Substitutions in a nanobody against a Ponticaulis protein

The target is an endonuclease/exonuclease/phosphatase domain-containing protein from Ponticaulis.

Target sequence: MKTAVWNFEFAPPRGKAISELRRRVTAVQPDVCILSEVRMDAVPAGHAIFAHSDWGYASHARARKISLISAHPWRETVQHTGGRPLQGRFVSGVTRVGPIDCVVIGICIPWSFCHVSSGQRDQARWDEHKAFIRALPDALDPITQSGLPVLLGGDFNHTFPRVKSDAEAHQMIVELLEDRDFKLATDAAPFEGRLLNHLAVRGLRCGDILKLDNMSDGRQLTDHIGVAAELTPVA

Starting nanobody, numbered sequentially along the chain: QVQLQESGGGLVQAGGSLRLSCAVSGIDFSLFPLYWYRQAPGKQRELVAIILRLGFTMYADSAKGRFTISRDNTKNTVYLQMDNLKPEDTAVYYCNAKNYDDEYWGQGTQVTVSS

Modelled complex:
């Protein structure tokens, strides 16, 4: 099973940047893509599901913070519609991957400045990031009890190992993953540059990982590097 | 040295328009998201608008439909077009550039909307 994880930085649906981003994803030949900051009309071909359109800012009607694209149809899809922190930043479903079904979960964790100084000073730096992580167990646990393998990926807005991220937030993510027997396939990835897009798995073995380079002809296609992973079922 | 210099503020009658500018130097402007914030007397600073590196825009509810953020990478300048101004829009307006690592603020420009 091959999976691509990348943040497209809301690249416009036409032009060189989106064309090259899609080409690099398609070259992986992924069974599943977990793509953040997309236009719905600009994602790679396949069966697509999207998080809710309202993630807390007014924006383009076709913009989505997180999307899942599969070679096969989705079932048991989940969005969250009850407001922040999960609304617009979480989507899941079940899809066929080769001979097996997997639960696939896409997240976009709010970056450290999300809603900072939102007019009421109701958010400090990292507050919404931590609130998302704190809410995540209640979103994950109902959809990860079937015994199917689980793939949890997206833009974590967080480095592994920790460099500049909030220490409490880092500990919360690590404990959440360890308590649920997830393995972070992208931990300490040997890539040049900051990796914020990550892939955690349960019931799957991690094979090779590959950097998806964000540069083309001296131009930055997106401000994020991506990752592609080879995964196999645990026997 | 990084500098963000706002201009274009002033006094305007309700229903009028202003265009704010923020000239940026000392960083690679084309690599940064740009932000406009405002702070009215006795109130907390609040977000107005965001423009990402590739031109994607996001707005606070108070600005939606009346204000337009834009950028010109050839002039290293971010703009805020403010239309149909109301007395409630009276504030000091700040430009801001930030990414994962760094944050920079301008000194602000005063906008005063008379009734």
């Amino acid at each position: 099973m091959k999976t691509a994880v990348w943040n497209f930085e809301f690249a416009p649906p036409r032009g060189k940047a989106i064309s090259e981003l899609r080409r690099r994803v398609t070259a992986v030949q992924p069974d599943v893509c977990i793509l953040s900051e997309v236009r719905m009309d600009a994602v790679p071909a396949g069966h697509a599901i999207f998080a809710h359109s309202d993630w807390g800012y007014a924006s383009h009607a076709r913009a989505r913070k997180i999307s899942l694209i599969s070679a096969h149809p989705w079932r048991e899809t989940v969005q969250h519609t009850g407001g922040r922190p999960l609304q617009g930043r979480f989507v899941s479903g079940v899809t066929r991957v080769g001979p097996i079904d997997c639960v696939v979960i896409g997240i976009c964790i709010p970056w450290s400045f999300c809603h900072v100084s939102s007019g009421q000073r109701d958010q400090a730096r990292w507050d919404e990031h931590k609130a998302f992580i704190r809410a995540l167990p209640d979103a994950l646990d109902p959809i990860t009890q079937s015994g199917l393998p689980v793939l949890l990926g997206g833009d974590f807005n967080h480095t592994f190992p920790r460099v500049k991220s909030d220490a409490e937030a880092h500990q919360m993510i690590v404990e959440l993953l360890e308590d649920r027997d997830f393995k972070l396939a992208t931990d300490a990835a040997p890539f040049e540059g900051r990796l914020l897009n990550h892939l955690a798995v349960r019931g799957l073995r991690c094979g090779d990982i590959l950097k998806l380079d964000n540069m083309s002809d001296g131009r930055q296609l997106t401000d994020h590097i991506g990752v592609a992973a080879e995964l196999t079922p645990v026997a | 040295q990084v500098q963000l210099q706002e201009s274009g503020g002033g006094l305007v009658q309700a229903g009028g328009s202003l265009r704010l500018s923020c000239a940026v130097s000392g960083i690679d402007f084309s690599l940064f998201p740009l932000y406009w914030y405002r702070q009215a007397p006795g109130k907390q600073r609040e977000l107005v608008a965001i423009i990402l590196r590739l031109g994607f825009t996001m707005y606070a509810d108070s600005a939606k439909g009346r204000f337009t953020i834009s950028r010109d990478n050839t002039k290293n300048t971010v703009y805020l077009q403010m239309d149909n101004l109301k007395p409630e829009d009276t504030a000091v307006y700040y430009c801001n550039a930030k990414n994962y690592d760094d944050e920079y603020w301008g000194q602000g420009t005063q906008v005063t909307v008379s009734s």

All structures here are computed, so every effect on binding is a prediction rather than a measurement.

1. Do L31->I and Y59->Q weaken the interaction between binder and target? The binder's L31, in CDR1, grazes target Q220, while Y59, in CDR2, makes a backbone-to-backbone hydrogen bond with target A58. Yes, the predicted interaction weakens greatly, and the start remains the running best. No reliable pose emerges. Glutamine can offer the same backbone bond, so the old contacts do not explain the loss.

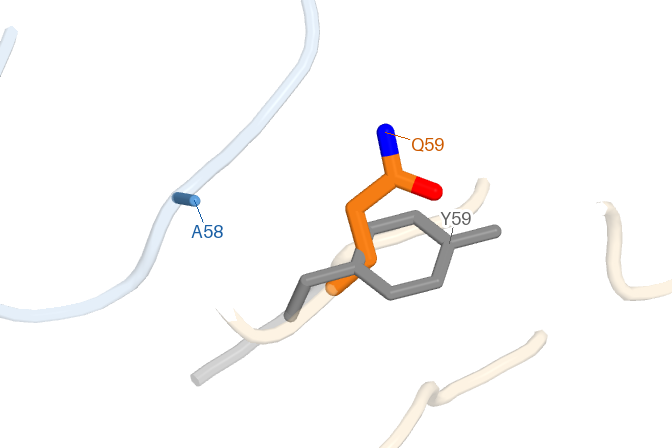
Y59->Q beside target A58, with the old side chain gray, the new one orange and the target blue. Each close-up shows one of several predicted models, with close polar atoms joined by dashes; some don't hold up in repeat predictions, and the text doesn't count them.

2. Would you expect L54->Y, T57->S and Y59->A to destabilise the complex? Within CDR2, L54 rests against target A11, T57 brushes target A58 and S59, and Y59 bonds to A58. Yes, the complex is likely much less stable, and the design is dropped. Its position on the target is uncertain. A bulky ring at 54 and less side chain at 57 and 59 may each spoil the fit.

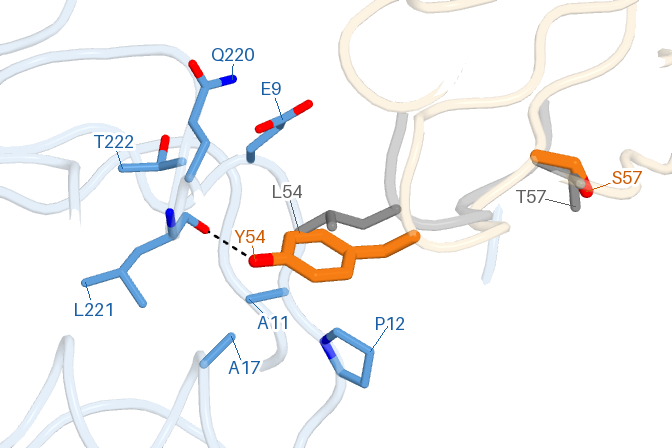
L54->Y and T57->S, with target residues including E9, A11 and Q220.

3. Do R53->K, L54->M and T57->I undermine what the running best does well? Binder R53 forms a salt bridge with target E9 and a hydrogen bond to the backbone of target Q220; L54 and T57 sit as before. Yes, predicted binding suffers badly, and the start stays. No convincing arrangement is found. Lysine keeps the charge but lacks arginine's broad hydrogen-bonding tip, which could matter, though either companion substitution might be responsible.

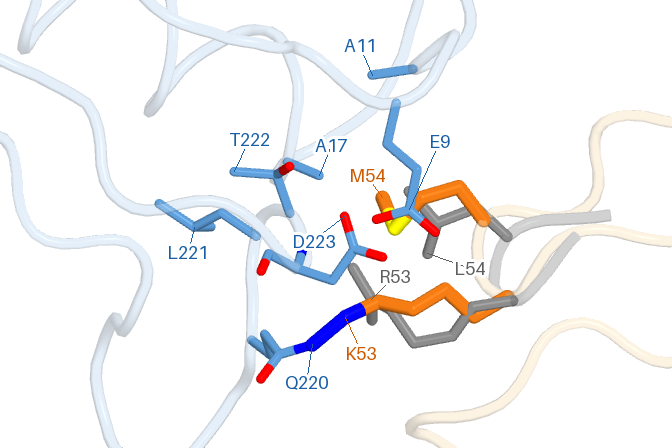
R53->K and L54->M near target E9, A11 and Q220.

4. Do L31->K and L34->M weaken the interaction? Both are in CDR1, where L31 only skims target Q220 and L34 has no lasting target contact. No, the predicted interaction tightens, and both are carried into a new running best. Neither new residue touches the target steadily, so contacts leave the gain unexplained. Perhaps lysine suits an exposed position, or methionine settles the loop.

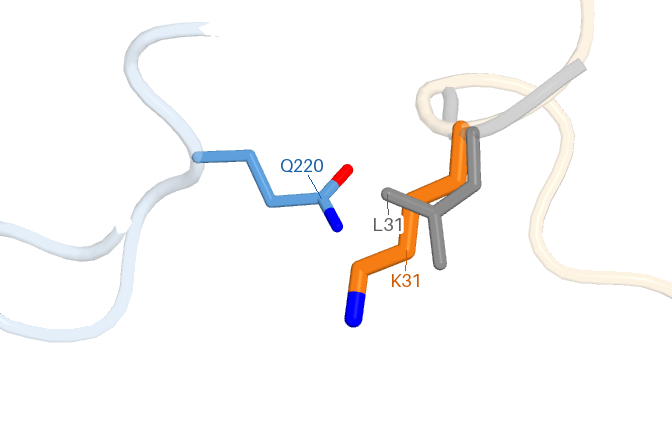
L31->K with target Q220.

5. Would you expect Y59->N and D101->E to destabilise the complex? Binder Y59 holds the backbone of target A58, and D101, in CDR3, forms salt bridges with target K164 and R194. Yes, modelled stability falls sharply, and neither is kept. N59 preserves the backbone bond and framework R45 gains contact with target S118, but E101 pairs only with R194. Glutamate's extra carbon may carry the charge past the spot where it also reaches K164.

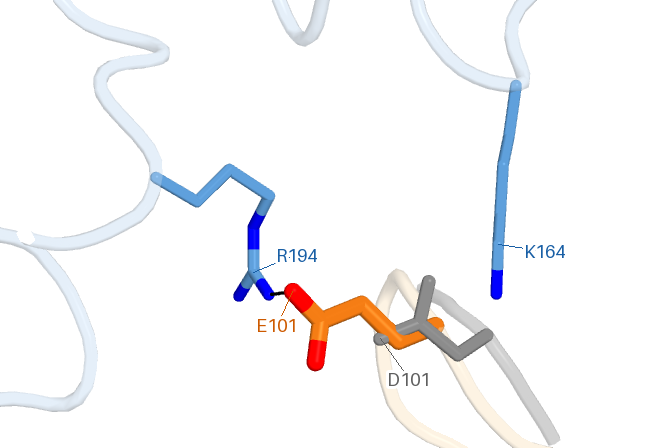
D101->E with target K164 and R194.

6. Do F56->L, Y59->T and Y100->W undermine the running best? CDR2's F56 nestles among target F10, R39, S59, H60 and A63, and Y59 bonds to A58. CDR3's Y100 lies against target R194 and L196, its backbone bonded to target R125. Yes, predicted binding declines, and the design is set aside. T59 keeps its bond, while W100 adds target W126 and N157 but loses the R125 bond. L56 no longer reaches S59 or H60, suggesting that leucine underfills the site, and new contacts from binder R45, L54 and T57 apparently cannot compensate.

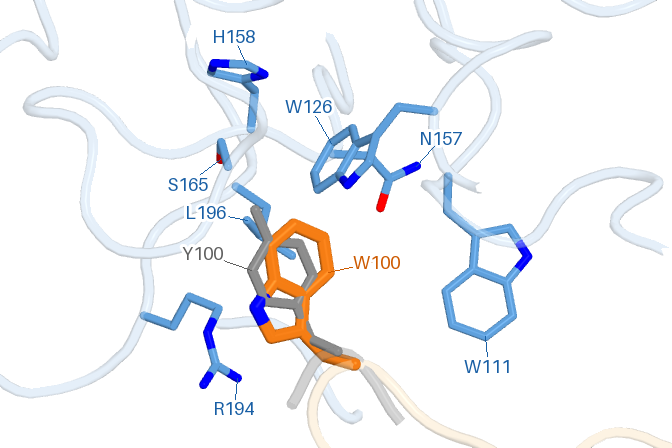
Y100->W among target residues including W126, N157, R194 and L196.

7. Do F56->I and N99->L weaken the interaction? Binder F56 occupies that same site, while N99, in CDR3, lightly touches target W111 and F113. Yes, the predicted weakening is large, and the running best stands. I56 retains only F10 and H60, and L99 makes no steady contact. Binder Y100 also loses target L196, and D101 loses its salt bridges. Poorer filling at 56 and a displaced CDR3 may both contribute.

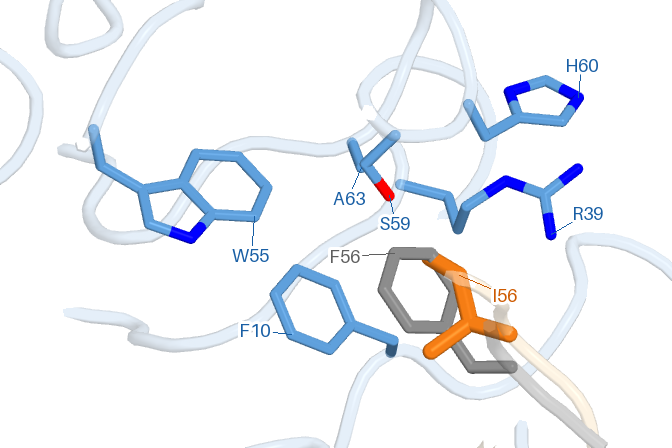
F56->I with target F10, R39, S59, H60 and A63 nearby.

8. Would you expect L52->G and K98->P to destabilise the complex? CDR2's L52 leans on target F10, and CDR3's K98 lies against target W111 and F113. Yes, a severe loss of stability is predicted, and the pair is discarded. The binder finds no dependable pose. Glycine removes a hydrophobic side chain and proline constrains the backbone, but this design cannot separate their effects.

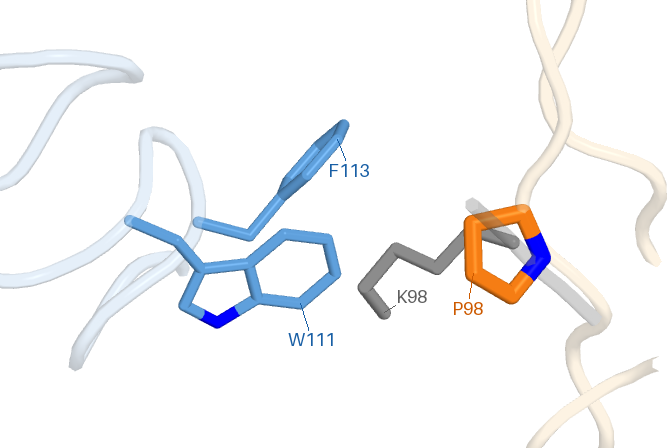
K98->P overlaid on the earlier design's pose, beside target W111 and F113.

9. Do Y35->N, R53->Y and E103->I undermine the running best? Binder Y35, in CDR1, touches target W111, R53 pairs with target E9, and E103, in CDR3, meets target F113. Yes, expected binding drops steeply, and nothing is retained. The modelled placement is unreliable. Removing the charge opposite E9 and the ring beside W111 plausibly loosens separate anchors at once.

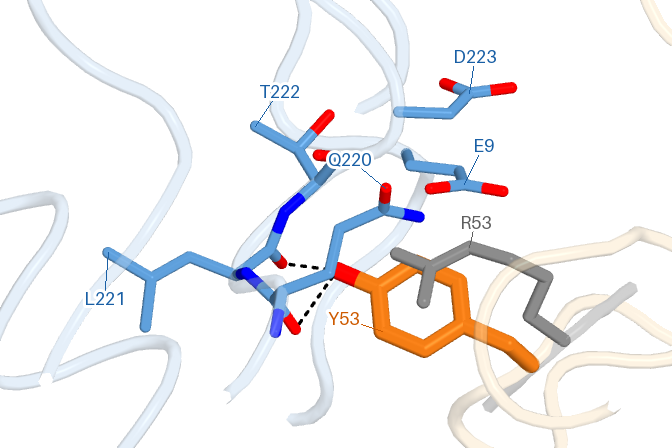
R53->Y near target E9, Q220 and T222.

10. Do S30->K, F32->Y and K98->P weaken the interaction? CDR1's S30 and F32 have no persistent target contacts, while K98 rests on target W111 and F113. No, the computed interaction strengthens, and all three join the running best. K30 and Y32 stay clear of the target, P98 keeps the aromatic contacts, and framework Y37 gains target R121. Proline's nonpolar ring may suit this patch, although the credit cannot be divided. Its acceptance here points toward L52->G as the trouble in design 8.

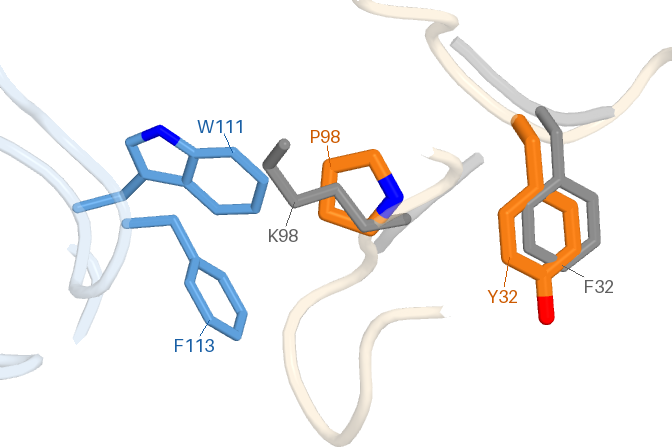
K98->P and F32->Y, with target W111 and F113.

11. Would you expect Y59->K and Y100->Q to destabilise the complex? Binder Y59 bonds to target A58, and Y100 now contacts target W126, R194 and L196 while bonding to R125. Yes, the complex is likely less stable, and both tyrosines stay. The backbone bonds survive, but Q100 packs only against L196. Glutamine probably lacks the broad face needed to cover W126 and R194 too.

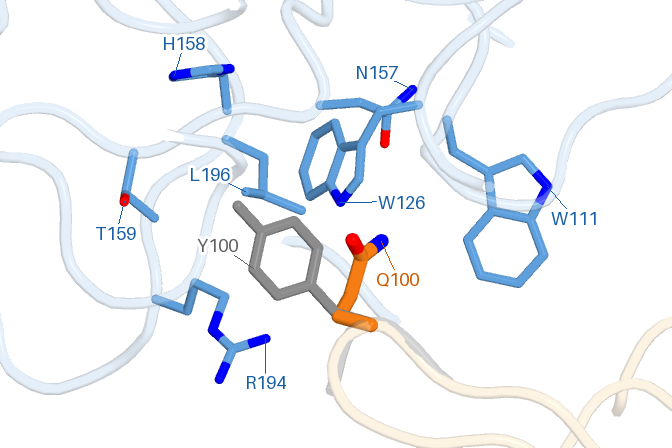
Y100->Q among target residues including W126, R194 and L196.

12. Do P33->K and Y59->W undermine the running best? CDR1's P33 has no regular target contact, and Y59 contributes its backbone bond to target A58. No, they are predicted to build on it, and both are carried forward. K33 reaches target W111, and W59 keeps the bond while adding packing against target A58 and S59, though binder Y37 loses target H115. Lysine's long chain beside an aromatic ring and tryptophan's larger surface could each help.

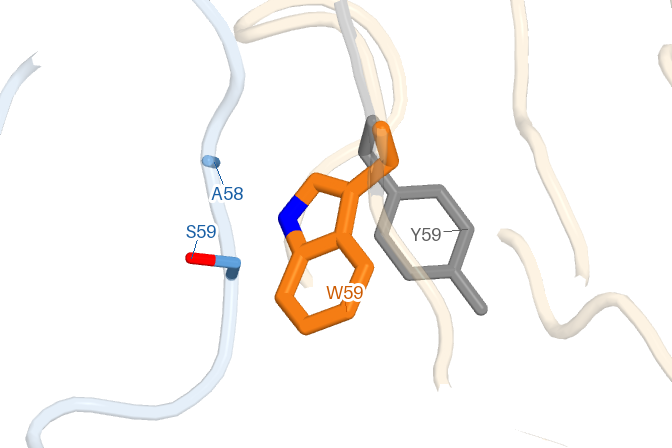
Y59->W beside target A58 and S59.

13. Do R53->N and F56->Y weaken the interaction? Binder R53 engages target E9, Q220 and T222, and F56 still fills the site around target F10 and H60. Yes, the modelled interaction is weaker, and the running best is unchanged. N53 makes only a hydrogen bond from its backbone to E9. Y56 bonds to the backbone of H60 but gives up target S59 and A63, while binder Y35 picks up target W111. The gains probably fail to repay the lost salt bridge and packing.

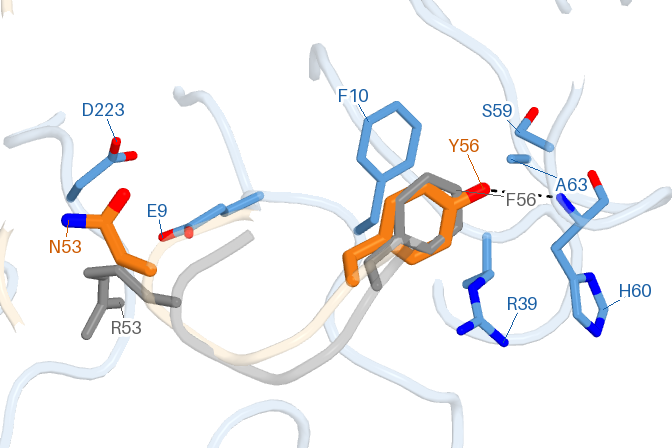
F56->Y and R53->N, with target residues including E9, F10, R39 and H60.

14. Would you expect F56->R and Y100->R to destabilise the complex? Binder F56 lies by target F10 and R39, and Y100 by target W126, R194 and L196. Yes, the predicted destabilisation is large, and neither is adopted. No trustworthy pose results. Each substitution trades an aromatic ring for a positive charge near a target arginine, so repulsion may compound poorer packing.

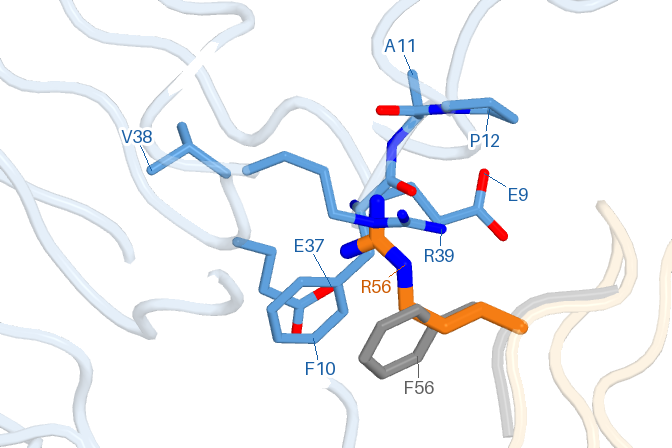
F56->R overlaid on the earlier design's pose, near target E9, F10 and R39.

The best overall is design 12, which carries S30->K, L31->K, F32->Y, P33->K, L34->M, Y59->W and K98->P. It is predicted to bind far better than the start, with a confidently modelled interface.

Final sequence: QVQLQESGGGLVQAGGSLRLSCAVSGIDFKKYKMYWYRQAPGKQRELVAIILRLGFTMWADSAKGRFTISRDNTKNTVYLQMDNLKPEDTAVYYCNAPNYDDEYWGQGTQVTVSS

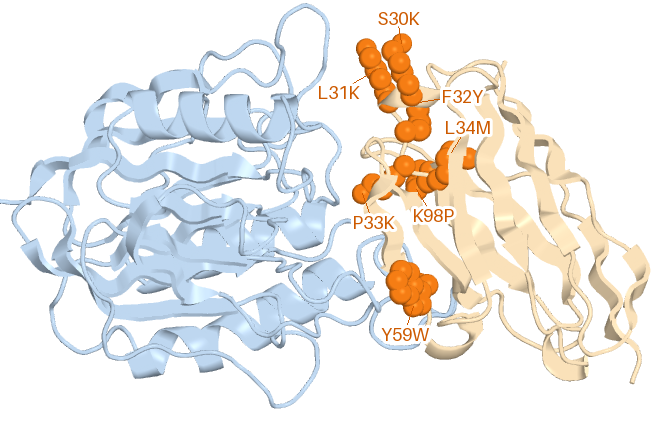
The whole final complex, target pale blue and binder pale orange, with side chains that differ from the start as orange spheres.

So what does this target want? Since substitutions always came in groups, preferences at single positions are inferences. In the binder's CDR2, the predictions favor arginine at 53 opposite target E9, phenylalanine at 56 between target F10 and H60, and a hydrophobic side chain at 52 against F10. At 59 they favor a large aromatic, best of all tryptophan, over the backbone bond to target A58.

In CDR3 they favor tyrosine at 100 against target W126, R194 and L196, and the short acid aspartate at 101 between target K164 and R194. Binder P98 and CDR1's K33 suit target W111. The final model also sets binder L47, I50 and M58 against target Y57, and gathers binder Y37, R45, E103 and W105 around target R121.

The predictions argue against glycine at 52, replacing R53, shrinking or charging the rings at 56 and 100, and lengthening D101. Even other aromatics at 56 and 100 appear only in poorer designs. The most promising room for change is CDR1 positions 30 to 34, which are altered in every design predicted to improve.